Our starting design is a nanobody of 116 residues, set against a phage baseplate protein from Vibrio, possibly just one domain of it.

Target: MIGVDPDTGRMLKGLSLALSQASRALATPLGTKEKDRNYGSQVPDTLGEPASPHGRMILINRIFRTFRNPNNGLQQLKAKKVTALIVGTGYHTSVKVEYKGSEYEVQV

Starting nanobody: QVQLQESGGGLVQAGGSLRLSCAASGNTSIIDLVGWYRQAPGKEREFVAGIFARLTIYADSVKGRFTISRDNAKNTVYLQMNSLKPEDTAVYYCAAISQRLDRSYWGQGTQVTVSS

Folding the sequences together gives this model.
């Protein structure tokens, strides 16, 4: 609902909604949303496989593509840097994003 | 309706640690994001950390020092704050966001004070 808190609440709500949208898009496999098969990402496909150096590079690319996919509605977020570290059979992945001039770290 | 209750604030020396808790009650199935915000005197409220499913998000100023986690069985989100600095002094608020309802819910806040 618009106007929960005049100015400060709108700004905080805008940031939180943008980050929420990014989290949902990253976690939603492409082709699984019934009325929008172009929504989501290929990130879950990569995370479902044991970690490897090749998989790391694919993961980084797929994360960038998620933010660039216009069907995900993430235009207010700019993905600046993706870091993926192999830890055991999985990844520790983070994305530095910019929202309205400020930077945030998203750990996938 | 969702209600949020923060706890765990207090006074701590620089370099110390605190763990904040945010217990959610009510219709929690509608929540997409739970996060922590903070507001120091004379400053705007700023995002600190948030959690969605298995994704965590941190403001650049706290990455590496703060860790957010969730206990789904207790509907509680935790913020572990390590290596605290005086500039971390603020009222910390828990917030929950529902995209479906286009609504945000806020707790009352808990004071964290970090002394030199």
């Amino acid at each position: 609902m618009i106007g929960v808190d005049p100015d400060t609440g709108r700004m905080l709500k805008g940031l939180s909604l943008a980050l929420s949208q990014a989290s949902r898009a990253l976690a939603t496999p492409l082709g699984t949303k019934e009325k929008d098969r172009n929504y989501g990402s290929q990130v879950p496909d990569t995370l479902g496989e044991p970690a490897s150096p090749h998989g790391r590079m694919i993961l980084i690319n797929r994360i960038f593509r998620t933010f660039r996919n216009p069907n995900n509605g993430l235009q207010q977020l700019k993905a600046k840097k993706v870091t993926a570290l192999i830890v055991g059979t999985g990844y520790h992945t983070s994305v530095k994003v910019e929202y309205k001039g400020s930077e945030y770290e998203v750990q996938v | 309706q969702v209600q949020l209750q923060e706890s765990g604030g207090g006074l701590v020396q620089a370099g110390g640690s605190l763990r904040l808790s945010c217990a959610a009650s009510g219709n929690t199935s509608i929540i997409d994001l739970v996060g922590w915000y903070r507001q120091a005197p004379g400053k705007e409220r700023e995002f600190v950390a948030g959690i969605f499913a298995r994704l965590t998000i941190y403001a650049d100023s706290v990455k590496g020092r703060f860790t957010i986690s969730r206990d789904n069985a207790k509907n509680t989100v935790y913020l572990q704050m390590n290596s605290l600095k005086p500039e971390d002094t603020a009222v910390y608020y828990c917030a929950a966001i529902s995209q479906r309802l286009d609504r945000s819910y806020w707790g009352q806040g808990t004071q964290v004070t970090v002394s030199s």

Residues are numbered sequentially along each chain, not by an antibody scheme. Every structure and binding outcome here is computed, and none is measured.

The nanobody sits across a helix and a strand of the target. Its framework residues Y37, F47 and W106 cover L12 and L15 on the helix, while CDR3 reaches the target's K13 and S20. In CDR2, the backbones of T56 and Y58 hydrogen-bond to the strand at Q107 and E105, and F52, L55 and I57 lie against the target around L19 and S23. Every edit is made in the binder, and each mutant is compared with the baseline, the best design so far.

Is predicted binding lower or higher after T56K, I57V and S104E together?

Result: Much higher, and all three edits enter the baseline. In CDR2, K56 keeps the backbone bond to the target's Q107, while V57 retains L19 and V106 and adds the target's Y104. In CDR3, serine 104 only grazes the target's K13, whereas glutamate forms a salt bridge with it. Charge pairing and a closer hydrophobic fit may both help, but we cannot divide the credit.

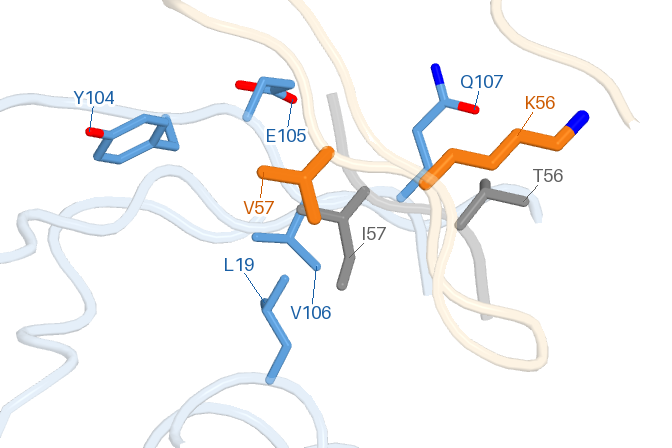
Binder edits I57V and T56K near L19 and Y104 to Q107, with old side chains gray, new ones orange and target residues blue. Here and below, any dashes link polar atoms that lie close in one sampled model; only those that persist from model to model count as bonds in the text.

How should we rate I97Y as a modification?

Result: Most likely beneficial. Predicted binding improves, so we keep it. Isoleucine at this CDR3 position touches the target's L12 and S16, and tyrosine adds K13. The broad ring plausibly covers more of the helix, and the binder's L33, Q99 and D102 gain contacts there too.

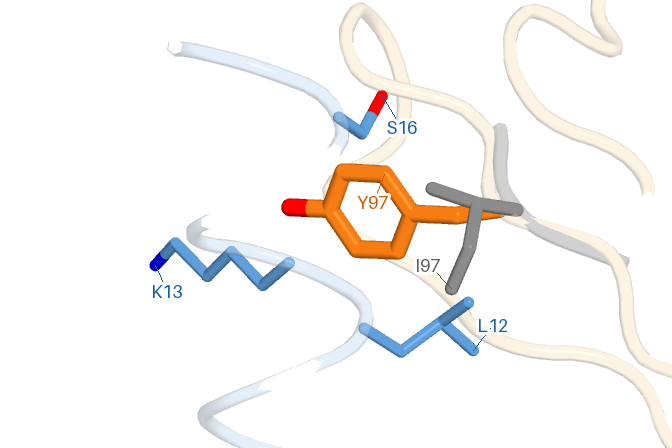
The binder's I97Y beside target residues L12, K13 and S16.

Does combining L33F with L55T cost us any binding?

Result: Yes, a great deal in the prediction. In CDR1, F33 touches the target's L12 and S16, just as leucine does. In CDR2, however, L55 nestles among the target's L19, A22, S23 and V108, and the smaller, more polar threonine makes only glancing contacts. That lost packing is a reasonable suspect, though either edit could contribute.

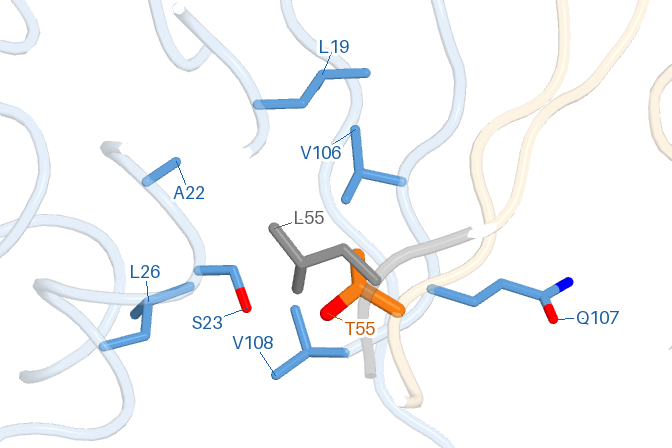
The binder's L55T near target residues L19, A22, S23 and V108.

Should we prioritize the mutant carrying L33K and Y58D?

Result: No. Predicted binding falls sharply, and the model cannot place the binder with confidence, so we have no new contacts to read. Lysine puts a charge where leucine meets the target's L12. Aspartate removes a ring lying against the target's Q107 and brings negative charge near E105. Either could be unfavorable.

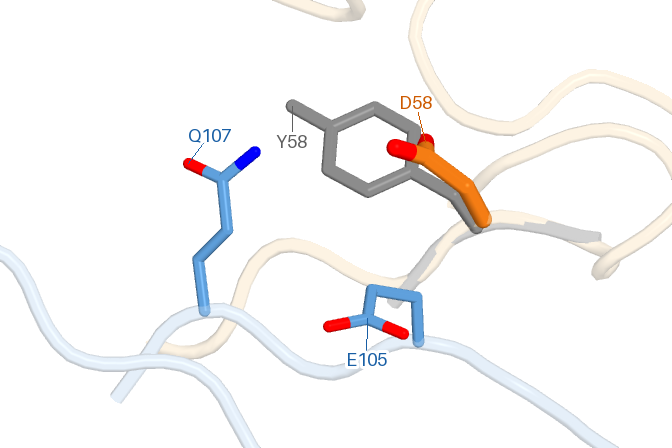
The binder's Y58D with target residues E105 and Q107.

Is L33I alone an upgrade or a downgrade?

Result: A predicted downgrade. Isoleucine keeps the target's S16 but loses L12, and the binder's Q99 loses its hydrogen bonds to S16. Since leucine and isoleucine are isomers, shape probably matters here: branching next to the backbone may fit the helix less well.

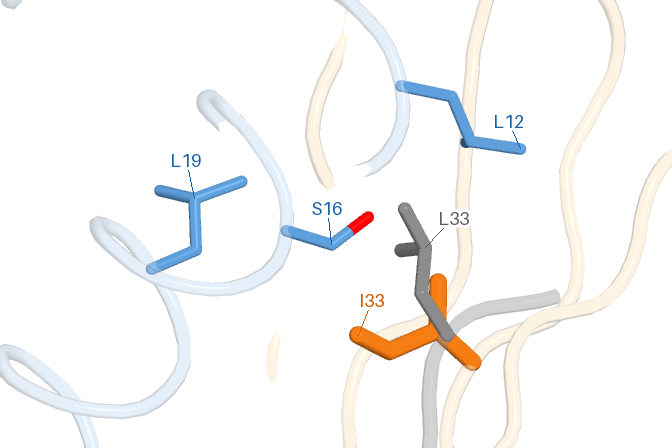
The binder's L33I beside target residues L12, S16 and L19.

Does the mutant with F52Y and D102W bind more tightly than the baseline?

Result: No, it is predicted to bind more weakly. In CDR2, Y52 preserves phenylalanine's contacts with the target's L19, S20 and S23 and adds a hydrogen bond to S20. In CDR3, W102 still touches the target's K13 but cannot form aspartate's salt bridge. An extra hydrogen bond does not guarantee a better design.

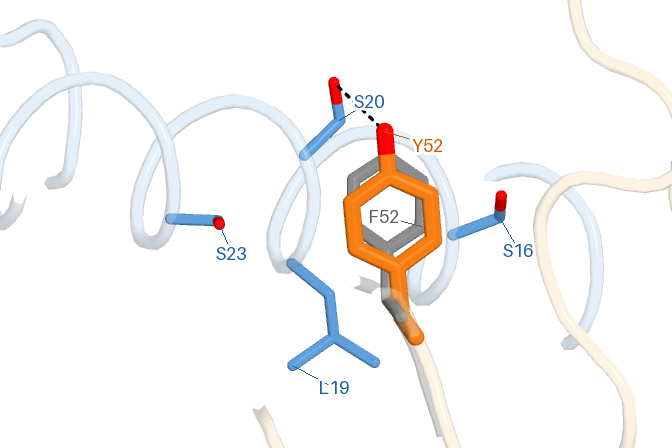
The binder's F52Y near target residues L19, S20 and S23.

Where does binding go after L55F, Y58I and A96P, lower or higher?

Result: Far lower, by prediction. The binder shifts, with F55 leaving the target's L19 and reaching L26 and V106. I58 keeps the backbone bond to the target's E105 but loses tyrosine's contact with Q107. In CDR3, alanine 96 only brushes the target's L12, and proline makes no lasting contact, though it may constrain the backbone. These effects are entangled.

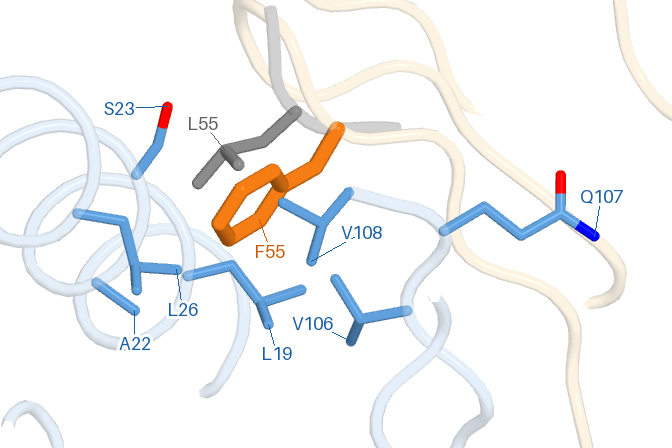
The binder's L55F among target residues L19, A22, S23, L26, V106 and V108.

How does L55F rate by itself?

Result: Most likely harmful, with weaker predicted binding. The ring gains the target's V106 but gives up A22, and the binder's L33 and F52 lose contact with L12 and S23, respectively. Phenylalanine is hydrophobic like leucine, but its bulk may disturb the fit between helix and strand.

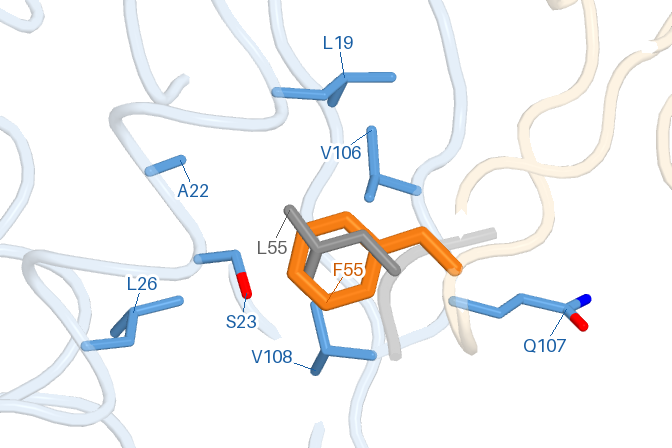
The binder's L55F alone, with target residues including A22, S23 and V106.

Do we pay anything in binding for R54H?

Result: No, predicted binding holds about level, and the baseline keeps arginine. Both side chains at this CDR2 position scarcely reach the target's Q107, so there seems little to gain or lose in this pose.

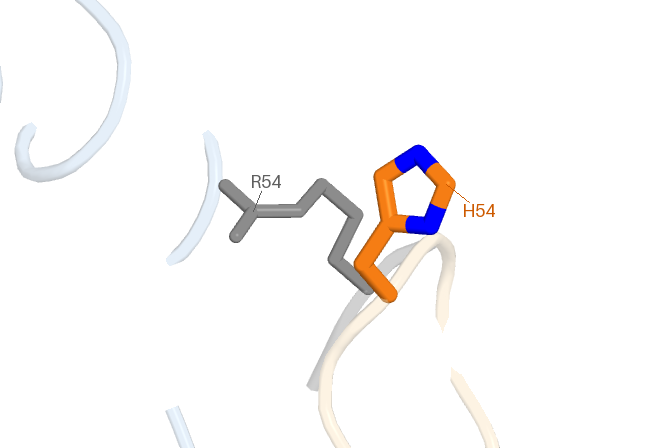
The binder's R54H, with no target residue close enough to draw.

Does L55G deserve priority when we choose binders to make?

Result: No, predicted binding drops steeply. Glycine gives up leucine's contacts with the target's L19, A22, S23 and V108, and the binder moves. New contacts, including a salt bridge from its D32 to the target's R24, do not compensate. Taken with the phenylalanine result, this suggests that position 55 needs a medium-sized hydrophobic side chain.

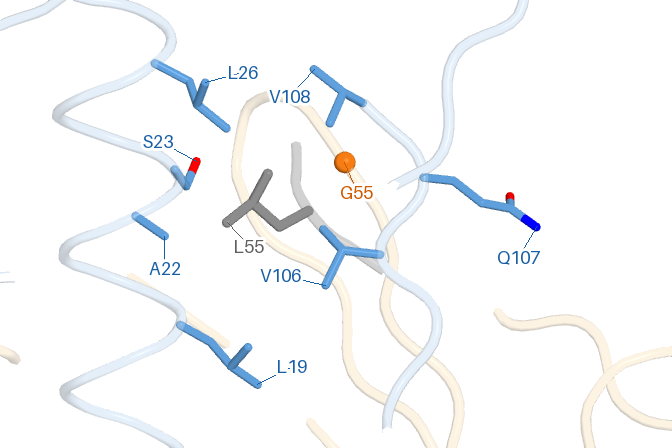
The binder's L55G near target residues L19, A22, S23 and V108.

Would you call V57D an upgrade or a downgrade?

Result: A severe predicted downgrade, with no reliable docked arrangement. Valine lies against the target's L19, Y104 and V106. Aspartate in that hydrophobic patch would probably have to shed water without finding a compensating partner.

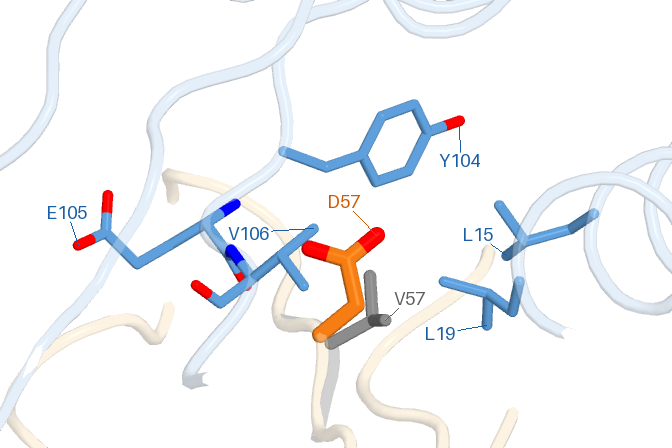
The binder's V57D laid onto the earlier design's pose, near target residues L19, Y104 and V106.

Does pairing F52Y with D102P give tighter binding than the baseline?

Result: Yes, predicted binding is tighter, and both edits are carried forward. Y52 keeps the ring's contacts with the target's L19, S20 and S23, while P102 abandons the K13 salt bridge and has no steady partner. The contacts do not explain the gain.

This mutant differs from the earlier F52Y mutant only at 102, so proline suits that position better than tryptophan here, perhaps by stiffening CDR3. The salt bridge there appears dispensable, and the effect of F52Y alone remains unknown.

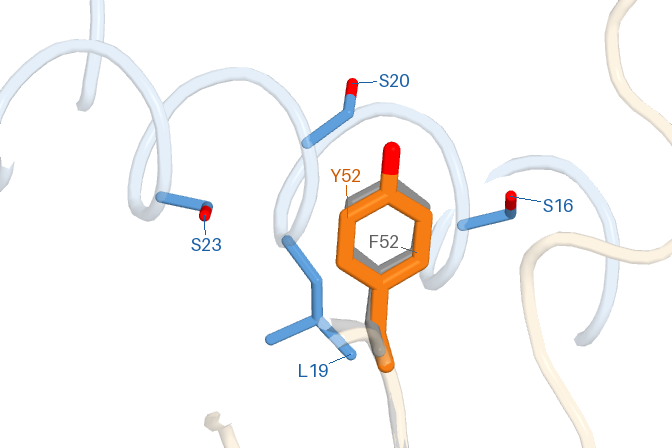
The binder's F52Y with target residues S16, L19, S20 and S23.

Do L33V and A59W together lower or raise binding?

Result: They lower it in the prediction. The shorter V33 loses the target's L12 and S16 and only skims S20. In CDR2, W59 rests against the target's Y104, which alanine hardly reaches. The loss at 33 echoes the isoleucine mutant, but tryptophan may share responsibility.

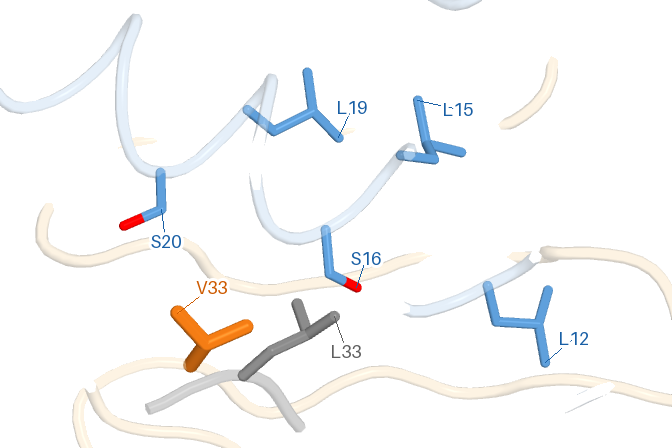
The binder's L33V near target residues L12, S16 and S20.

What rating would you give D32I?

Result: Most likely very harmful to predicted binding. Aspartate in CDR1 has only faint contact with the target's S16, and isoleucine has no persistent contact, so direct interactions explain little. The binder's L55, A95 and Q99 all lose contacts, hinting that aspartate supports the arrangement of the loops.

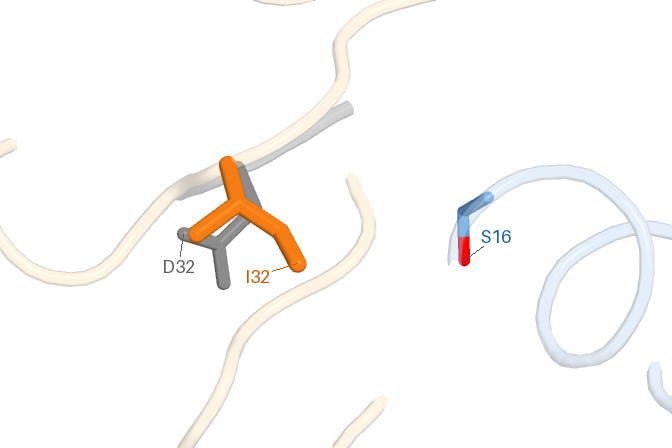
The binder's D32I and target residue S16.

Does Y97V cost us anything?

Result: Yes, the predicted loss is large. Valine keeps the target's L12 and K13 but misses S16, and the binder's Q99 loses its bond to the S16 backbone. As with the original isoleucine, a small branched side chain seems to cover this stretch less well than tyrosine.

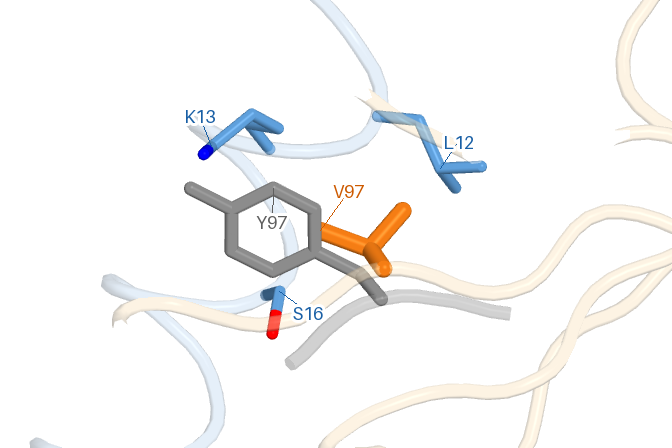
The binder's Y97V beside target residues L12, K13 and S16.

Should we put L33W, K56N and Y97W, combined, on our priority list?

Result: No, predicted binding is much weaker. W33 trades the target's L12 for L19, and W97 keeps K13 but loses L12 and S16. N56 preserves the backbone bond to the target's Q107. Two bulky rings may crowd the same helix face, although no edit is tested separately.

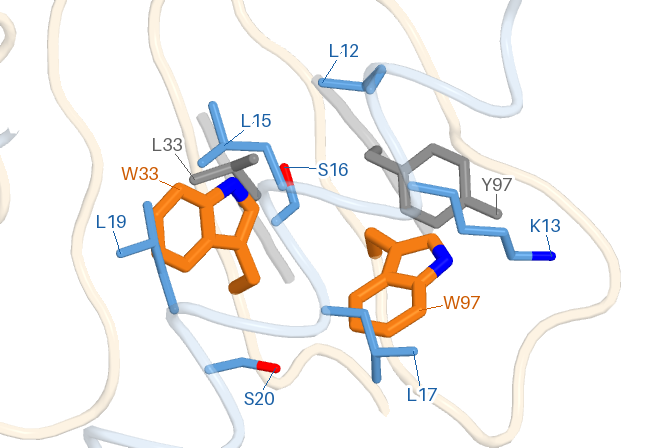
The binder's Y97W and L33W along the target helix from L12 to S20.

Is Y52T a step up or a step down?

Result: A large predicted step up, and it joins the baseline. Threonine gives up the ring's contacts with the target's L19 and S20 but stays against S23 and hydrogen-bonds to it. Elsewhere, the binder's L33 moves from S16 to L19, its Y37 bonds to S16, and its Q39 bonds to the target's G3 backbone. A small hydroxyl-bearing side chain suits a serine partner, and removing the ring may let the whole face settle better.

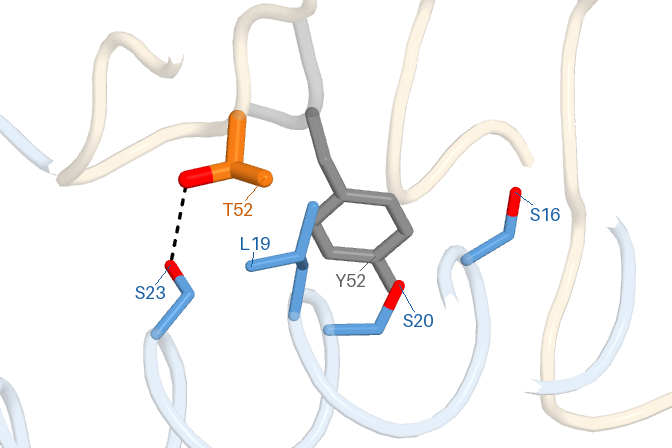
The binder's Y52T near target residues S16, L19, S20 and S23.

Does V57K bind more tightly than the baseline?

Result: No, predicted binding is far weaker, and no trustworthy pose emerges. Valine here touches the target's L19 and V106. Lysine fares badly just as aspartate does, suggesting that this patch rejects charge of either sign.

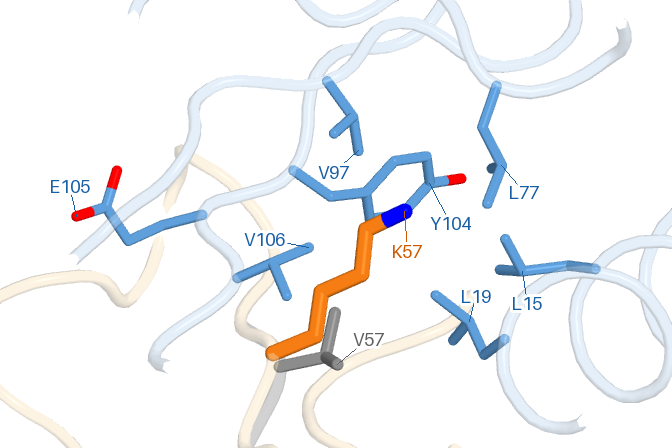
The binder's V57K laid onto the earlier design's pose, near target residues L15, L19, Y104 and V106.

The best design overall is the Y52T mutant, which differs from the start by F52T, T56K, I57V, I97Y, D102P and S104E. It is predicted to bind far better than the starting nanobody, with a confidently modelled interface.

Final nanobody: QVQLQESGGGLVQAGGSLRLSCAASGNTSIIDLVGWYRQAPGKEREFVAGITARLKVYADSVKGRFTISRDNAKNTVYLQMNSLKPEDTAVYYCAAYSQRLPREYWGQGTQVTVSS

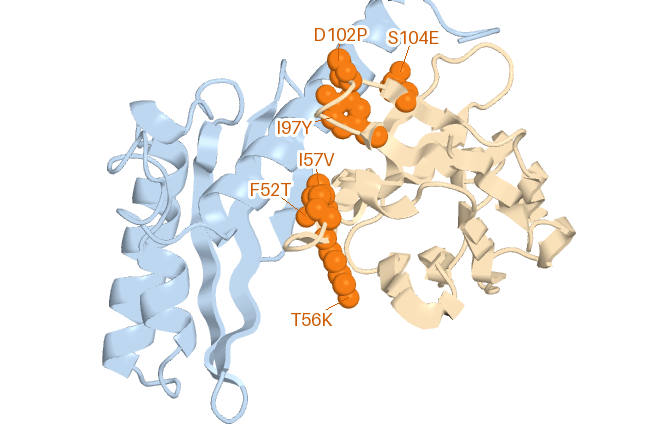
The whole final complex, with the target pale blue, the binder pale orange and side chains that differ from the start as orange spheres.

What, then, does this target want from a binder? The predictions favor a close hydrophobic fit between its helix and strand. That means leucine at binder position 55, against the target's A22, S23, V106 and V108, and a compact nonpolar residue such as valine at 57, against L19 and V106. On either side of 57, the binder's K56 and Y58 pair with the strand through their backbones.

Along the helix, the predictions favor leucine at binder position 33, threonine at 52 to bond with S23, and tyrosine at 97 to span K13, S16, L17 and S20. The framework's Y37, R45 and F47 cover the target's L12 and L15. Aspartate at binder position 32 is worth keeping despite its slight contact, while P102 and E104 have support only as parts of combined edits.

The changes to avoid, by these predictions, are charge at 57, glycine or phenylalanine at 55, a small branched residue at 97, and isoleucine at 32 or 33. Throughout, they favor a side chain that fits its site over one that merely adds bulk or another contact.